Nanobody substitutions against a bacterial winged helix protein

The target is a winged helix DNA-binding domain-containing protein from bacteria: MSNKEDIQFDYKELDDVIHARIRLAIMTILLTRGQTDFKTLKLKTNTTDGNLSTHLRKLENAKYIIVEKSFLNRKPITIYFVSDIGKKAYAIYLKRLEDLVSLNI

The starting nanobody, numbered sequentially along its chain, is: EVQLVESGGGLVQPGGSLRLSCTASGMTLSKNMVGWYRQAPGNQRELAATILGSGNIYYADSVKGRFTISRDKNTVYLQMNSLKPEDTAVYYCHLRVYRYTGGYTEYWGQGTQVTVSS

A model of the two together, with the target as the first chain:
Amino acid sequence: MSNKEDIQFDYKELDDVIHARIRLAIMTILLTRGQTDFKTLKLKTNTTDGNLSTHLRKLENAKYIIVEKSFLNRKPITIYFVSDIGKKAYAIYLKRLEDLVSLNI
Amino acid sequence: EVQLVESGGGLVQPGGSLRLSCTASGMTLSKNMVGWYRQAPGNQRELAATILGSGNIYYADSVKGRFTISRDKNTVYLQMNSLKPEDTAVYYCHLRVYRYTGGYTEYWGQGTQVTVSS
């Protein structure tokens, strides 16, 4: 009995922008909670300002998140949320990760 | 089409309380920025309180500790305690929807009058 559909895994198919603990956490928070500010992301990820800023920049450079600088009551506010490209990449990442951890034993 | 309808305004004595409600149709309020602005006669509209999509809350300094904002799926509330004559204004429900293509769209209710006087 050979299950011809045994999953062949190529780890290079895991999106390495998303495949980092903090960047995966950021994407998950934004997708589940909606748009938010830096303070909330820092609290939810339990990290430093510099580390969070670095990883937000990596996600923005990949176009997976949008960083919208705007005003609230004439004061600057920066809002983070996942782009359409980021939503699709996250779904693909989860599928690839599912394939990795699904072992025929 | 998104529409916002406020209720709960009225006349109250100093030290009293009111609870404002704003019901949205055409969109849920979860995951969006929603809140309350107010405008006294002769003044510009100013923020009273807002909730981000994530649940993080901003209050104006003038209302902090006295006003509490909350929401459910289709309604945002403003509990106003220890009201002062300076709180007299038209209170507007405000919804801001950030677009995936960048920028945002804003929606306003028609307003509800709150009057605090002896």

All structures and binding outcomes here come from computation, and none has been measured.

1. What does Y58E, in the nanobody's CDR2, do to the starting design? It is computed to be about neutral, so the start remains the current lead. Tyr58 hydrogen-bonds to the target's Asp37 and rests against its Leu72 and Ile77. Glutamate gives these up and puts a negative charge near Asp37. That looks costly, and the contacts do not explain why it is tolerated.

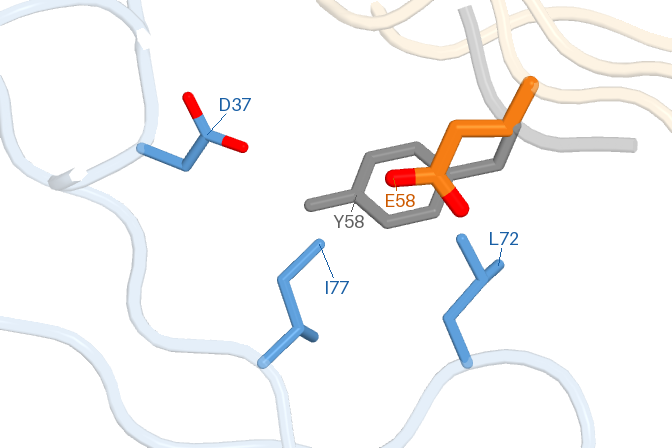
Y58E is shown with target Asp37, Leu72 and Ile77, with the old side chain gray, the new one orange and target residues blue. These views use one predicted model apiece and draw its polar contacts as dashes; only those that persist from model to model count as bonds in the text.

2. How does the design respond to N56L in CDR2 together with R96T in CDR3? The pair is expected to hurt badly and is dropped. Asn56 hydrogen-bonds to target Asp37, and Arg96 to the backbone of target Phe71. Leucine's side chain cannot hydrogen-bond, and threonine has far less reach than arginine. The variant has no reliable pose, and either loss could be responsible.

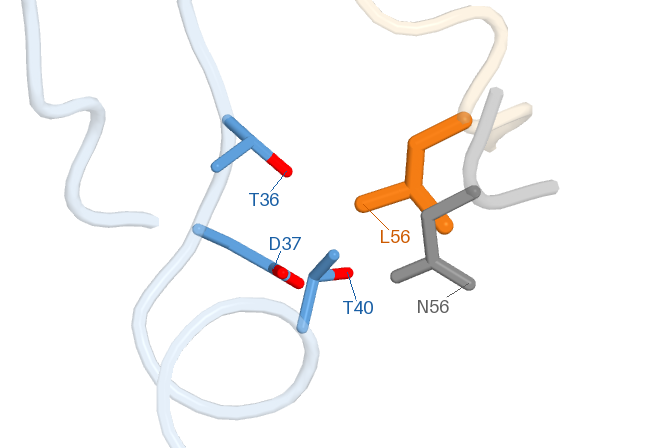
N56L is shown with target Thr36, Asp37 and Thr40.

3. What follows from R99I in CDR3? It is expected to make little difference, and the current lead stays. Arg99 only grazes target Ile66 and Phe81, and isoleucine only grazes Phe81. A side chain so marginal to the interface can probably trade charge for hydrophobicity at little cost.

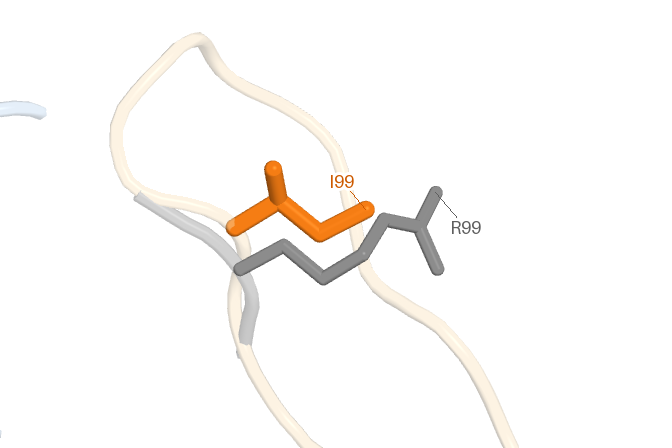
R99I is shown, with no target residue near enough to draw.

4. What is the effect of G102A in CDR3? It is computed to be unfavorable and is not kept. Gly102 makes only glancing contact with target Ile66 and Glu68, yet with alanine the nanobody cannot be placed with confidence. Glycine allows backbone angles that other residues resist, so its value may lie in shaping the loop.

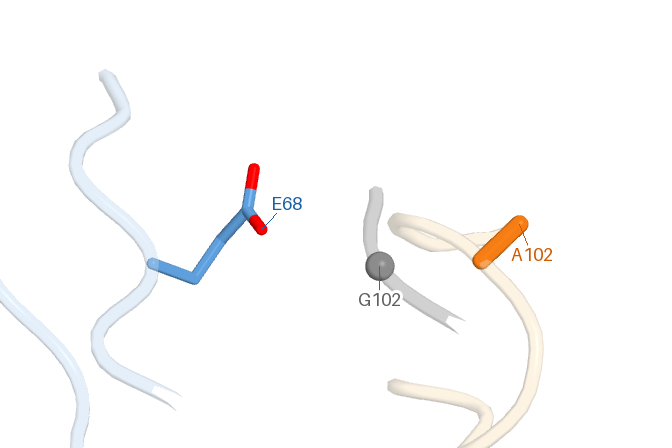
G102A, laid onto the earlier design's pose, is shown with target Glu68.

5. How do Y100R and G102P fare together in CDR3? They are expected to hurt, and both are discarded. Tyr100 lies against target Asp84 and Lys87 and hydrogen-bonds to the lysine, whereas arginine merely brushes Asp84. Pro102 skims target Ile66, and the nanobody's Arg96 loses its bond to the Phe71 backbone. A new salt bridge from nanobody Asp61 to target Lys75 does not make up the difference. Proline may distort the loop, but its effect is not isolated.

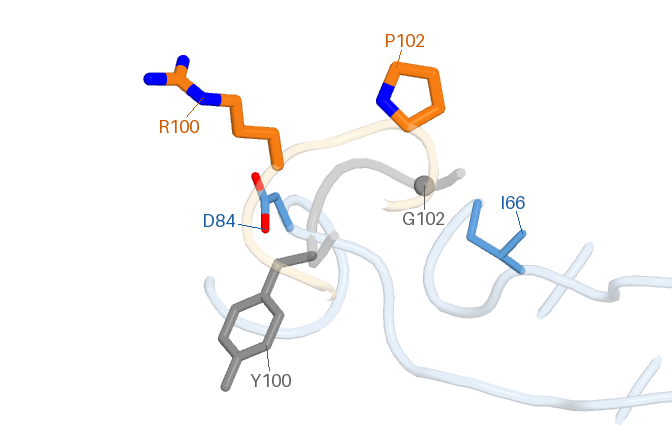
Y100R and G102P are shown with target Ile66 and Asp84, with the old binder laid onto the new pose.

6. What happens with Y104E in CDR3? The computed effect is unfavorable, leaving the current lead in place. Tyr104 sits against Ser70 on a target strand, and the glutamate variant has no dependable pose. A flexible, charged side chain is probably a poor replacement for the ring's broad surface.

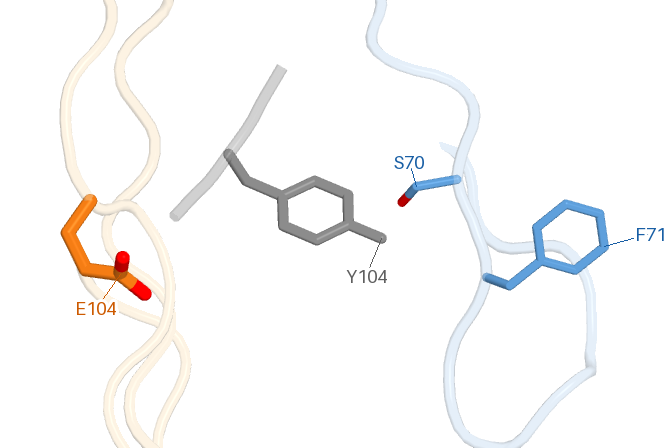
Y104E, laid onto the earlier design's pose, is shown with target Ser70 and Phe71.

7. What does L52P do in CDR2? It is computed to be strongly unfavorable and is set aside. Leu52 nestles against target Thr36, Asp37 and Ile79, while the proline variant yields no trustworthy pose. Proline restricts the backbone and lacks an amide hydrogen, so it may reshape the stretch of CDR2 that meets this target loop.

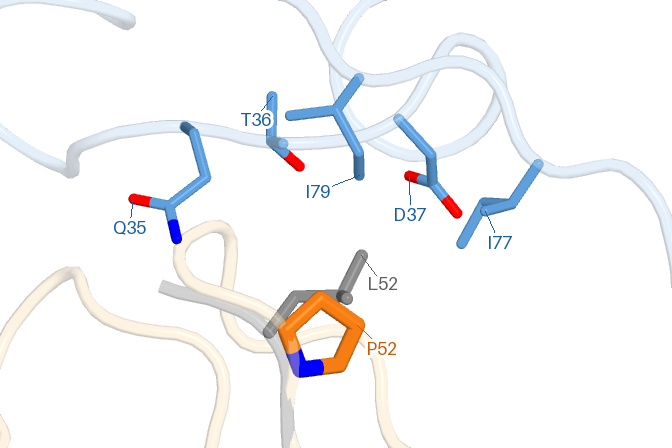
L52P, laid onto the earlier design's pose, is shown with target Gln35, Thr36, Asp37, Ile77 and Ile79.

8. What comes of K31R in CDR1 combined with Y98N in CDR3? The combination is expected to hurt and is not adopted. Lys31 only skirts the target from Leu31 to Gln35. Tyr98, by contrast, lies against target Gln35, Glu68, Ile79 and Phe81 and hydrogen-bonds to Ser70. The variant's pose is uncertain. Losing the ring is the likelier cause, though the two substitutions are not separated.

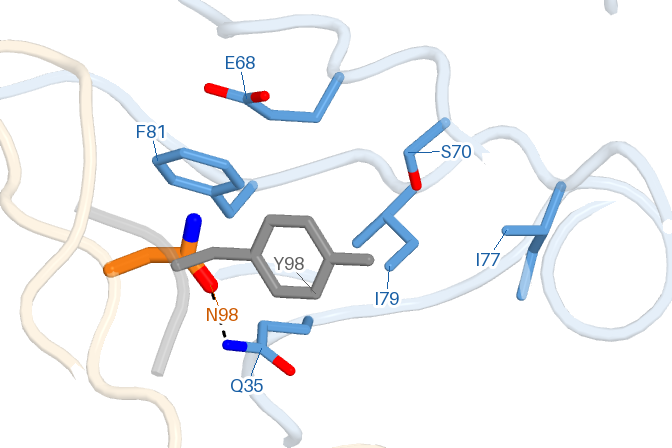
Y98N is shown with target Gln35, Glu68, Ser70, Ile79 and Phe81.

9. How does the design fare with Y100Q in CDR3? This substitution is expected to help, and the variant becomes the current lead. Tyrosine's contact with target Lys87 is gone. Glutamine instead settles against Ser83 and Asp84 and hydrogen-bonds to the backbone of Val82 and Asp84, where a target strand leads into a helix. Its slender amide, both donor and acceptor, appears to suit that exposed backbone better than a ring does.

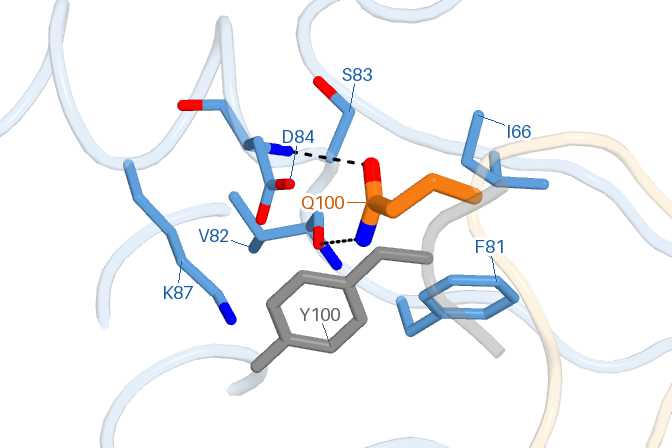
Y100Q is shown with target Val82, Ser83, Asp84 and Lys87.

10. What is the effect of N32K in CDR1 with S54G in CDR2? Together they are computed to be favorable, and both join Gln100 in the current lead. Asn32 grazes target Gln35, while lysine has no lasting contact. Ser54 hydrogen-bonds to target Arg33, Gln35 and Thr36, whereas glycine bonds just to Thr36, through its backbone. The nanobody's Lys31 and Asn56 gain packing on target Thr32 and Asp37, respectively, and its Tyr98 backbone bonds to Gln35. The loops may be seating more closely, but neither substitution can take sole credit.

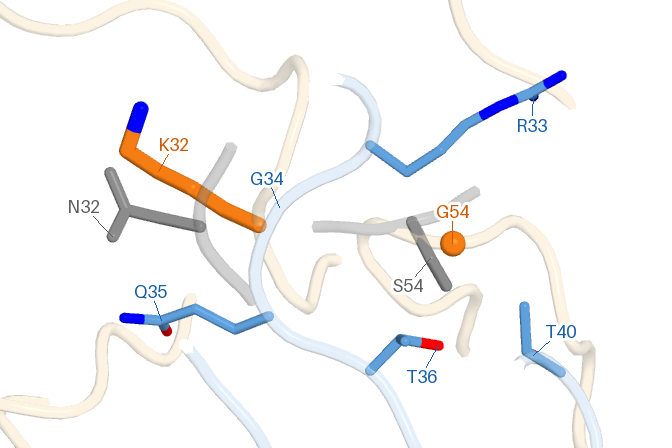
S54G and N32K are shown with target Arg33, Gly34, Gln35, Thr36 and Thr40.

11. What follows from G103F in CDR3? It is expected to hurt severely, so glycine stays. The Gly103 backbone hydrogen-bonds to Glu68 on a target strand, and phenylalanine leaves no convincing pose. A bulky ring may block that close approach or force the loop into another shape.

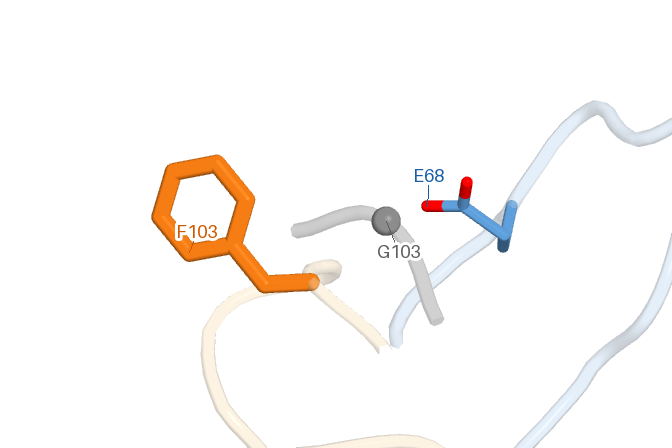
G103F is shown with target Glu68.

12. What happens when Q100Y returns tyrosine to CDR3? The reversal is computed to be strongly unfavorable, and Gln100 is retained. Tyrosine lies against target Val82, Ser83 and Asp84 but makes none of glutamine's hydrogen bonds to their backbone. The nanobody's Lys31 also loses its backbone pairing with target Gln35. This supports the inference from round 9 that polar fit matters more here than bulk.

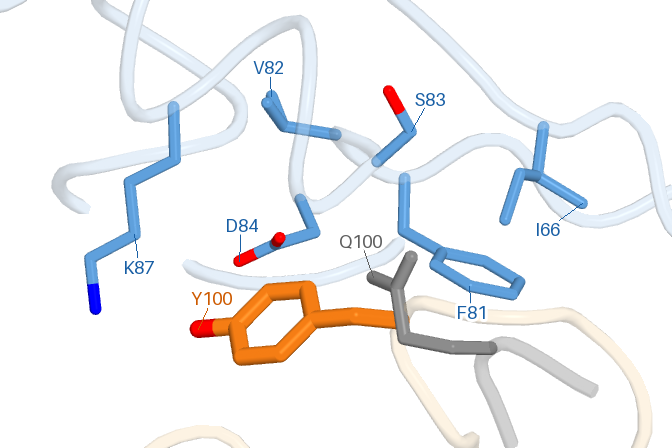
Q100Y is shown with target Ile66, Val82, Ser83, Asp84 and Lys87.

13. How do L52R and G53M fare together in CDR2? A large unfavorable effect is computed, and neither is kept. Leu52 fits against target Thr36, Asp37 and Ile79, and Gly53 pairs backbone to backbone with target Gln35. The variant has no reliable pose. Two longer side chains probably crowd this close junction, even though arginine could in principle pair with Asp37. Their separate costs are unknown.

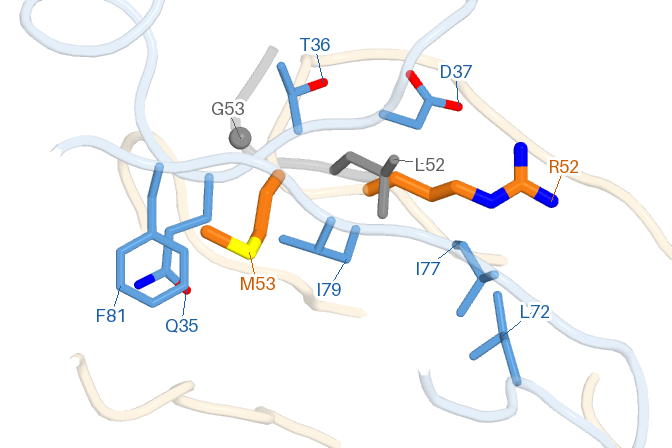
L52R and G53M, laid onto the earlier design's pose, are shown with target Gln35, Thr36, Asp37 and Ile79.

14. What comes of G54N in CDR2 with Y98F in CDR3? They are expected to hurt greatly and are dropped. Phe98 preserves the ring's packing but lacks the hydroxyl that bonds to target Ser70, and its backbone bond to Gln35 also disappears. Asn54 presses against target Arg33, Gln35 and Thr36, trading glycine's bond to Thr36 for backbone pairing with Gln35. The nanobody's Lys31 loses its packing on target Thr32 and Arg33. The missing hydroxyl, the added bulk or both could be the cause.

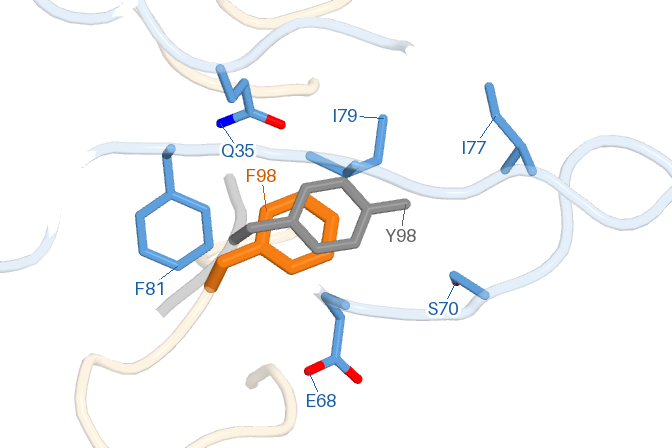
Y98F is shown with target Gln35, Glu68, Ser70, Ile79 and Phe81.

15. What does L52V do in CDR2? It is computed to be favorable, and Val52 enters the current lead. Of leucine's target partners, Thr36, Asp37 and Ile79, valine keeps only Thr36, while the nanobody's Asn56 gains contact with target Lys39. The shorter, branched side chain may let CDR2 settle more comfortably, although the contacts alone do not account for the gain.

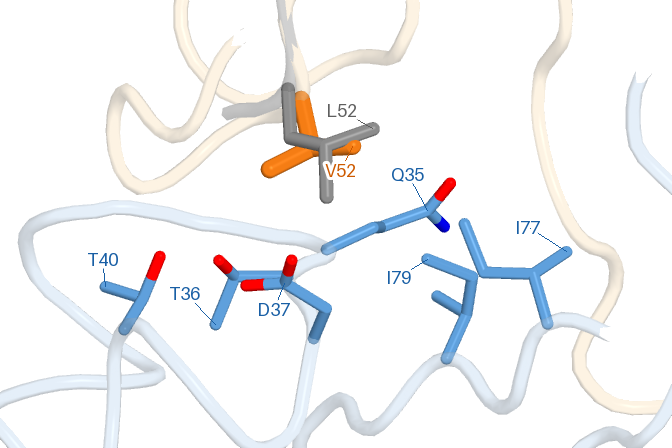
L52V is shown with target Gln35, Thr36, Asp37 and Ile79.

16. How does the design respond to Y98S in CDR3? Serine is expected to hurt, so Tyr98 remains. It still touches target Gln35 and Phe81 and forms a hydrogen bond to Glu68, but it loses tyrosine's packing on Glu68 and Ile79 and its bond to Ser70. The nanobody's Val52 and Gly54 also let go of target Thr36. As the only substitution here, it suggests that a hydroxyl needs the ring's size and reach at this position.

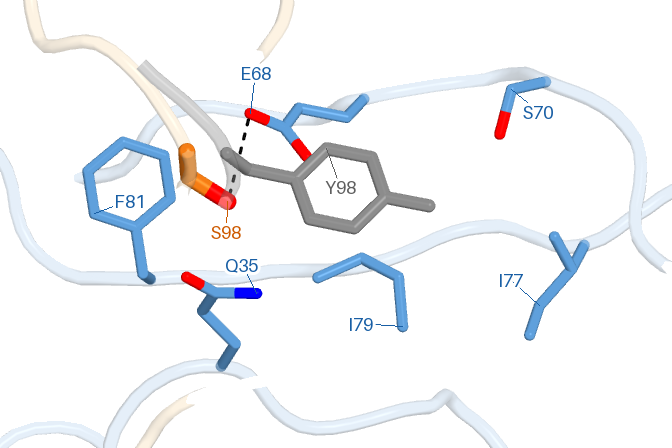
Y98S is shown with target Gln35, Glu68, Ser70, Ile79 and Phe81.

17. What is the effect of G54A in CDR2 with Y98H in CDR3? The pair is computed to be highly unfavorable, and the current lead stands. His98 covers the same target residues as tyrosine and hydrogen-bonds to Gln35, but not to Ser70. Ala54 engages target Arg33 in place of Thr36, and the nanobody's Lys31 loses its backbone pairing with Gln35. As in round 14, enlarging residue 54 while losing the Tyr98 hydroxyl costs more than Y98S alone. That casts suspicion on position 54 without isolating it.

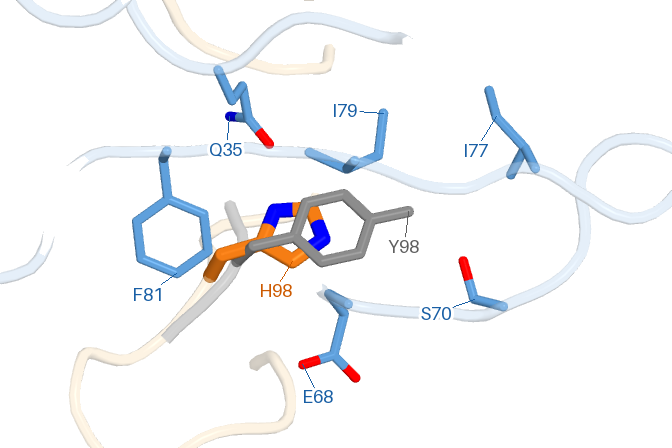
Y98H is shown with target Gln35, Glu68, Ser70, Ile79 and Phe81.

18. What happens with V52L in CDR2 and R96L in CDR3? They are expected to hurt badly, and neither is carried forward. Val52 touches target Thr36 and Arg96 bonds to the target's Phe71 backbone, but the variant cannot be confidently placed. Earlier leads hold a pose with Leu52, so the likelier cause is Leu96, whose side chain cannot donate that bond. Round 2 agrees, though Arg96 is never changed alone.

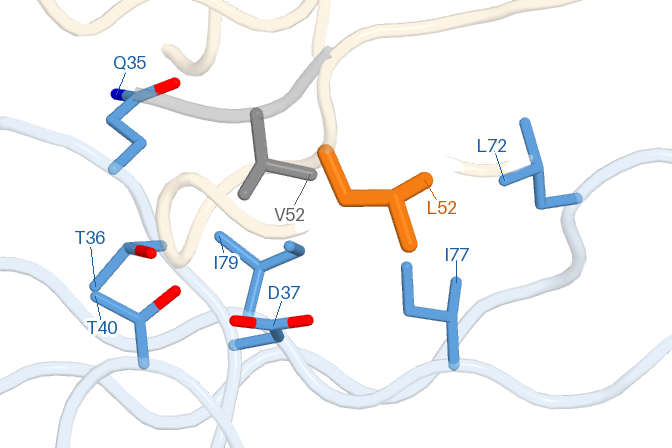
V52L, laid onto the earlier design's pose, is shown with target Gln35, Thr36, Asp37 and Ile79.

The best design overall comes from round 15 and carries N32K, L52V, S54G and Y100Q. It is computed to be far more favorable than the start, with a confidently predicted interface. Its sequence is: EVQLVESGGGLVQPGGSLRLSCTASGMTLSKKMVGWYRQAPGNQRELAATIVGGGNIYYADSVKGRFTISRDKNTVYLQMNSLKPEDTAVYYCHLRVYRQTGGYTEYWGQGTQVTVSS

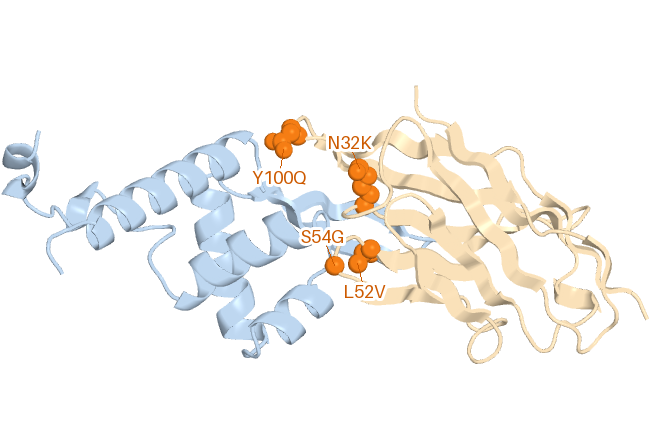
The whole final complex is shown with the target pale blue, the nanobody pale orange and the side chains that differ from the start as orange spheres.

Against this target, the predictions favor close backbone contact with the loop from Gln35 to Asp37. The nanobody supplies it through Lys31, Gly53 and Gly54, with a compact hydrophobic valine at 52 and the polar Asn56 beside target Asp37. Along the target's strands, they favor tyrosine at nanobody position 98, its ring against Ile79 and Phe81 and its hydroxyl reaching Ser70, with a second ring at 104. Position 100 does best with a glutamine amide facing the target backbone at Val82 and Asp84, and position 96 probably needs a long donor such as arginine to reach the target's Phe71 backbone.

Nanobody positions 58 and 99 each tolerate the one replacement tried. The predictions argue against proline at 52, replacing the glycines at 102 and 103, a small residue at 98 and glutamate at 104. On the less certain evidence of paired substitutions, they also discourage added bulk at 52 to 54.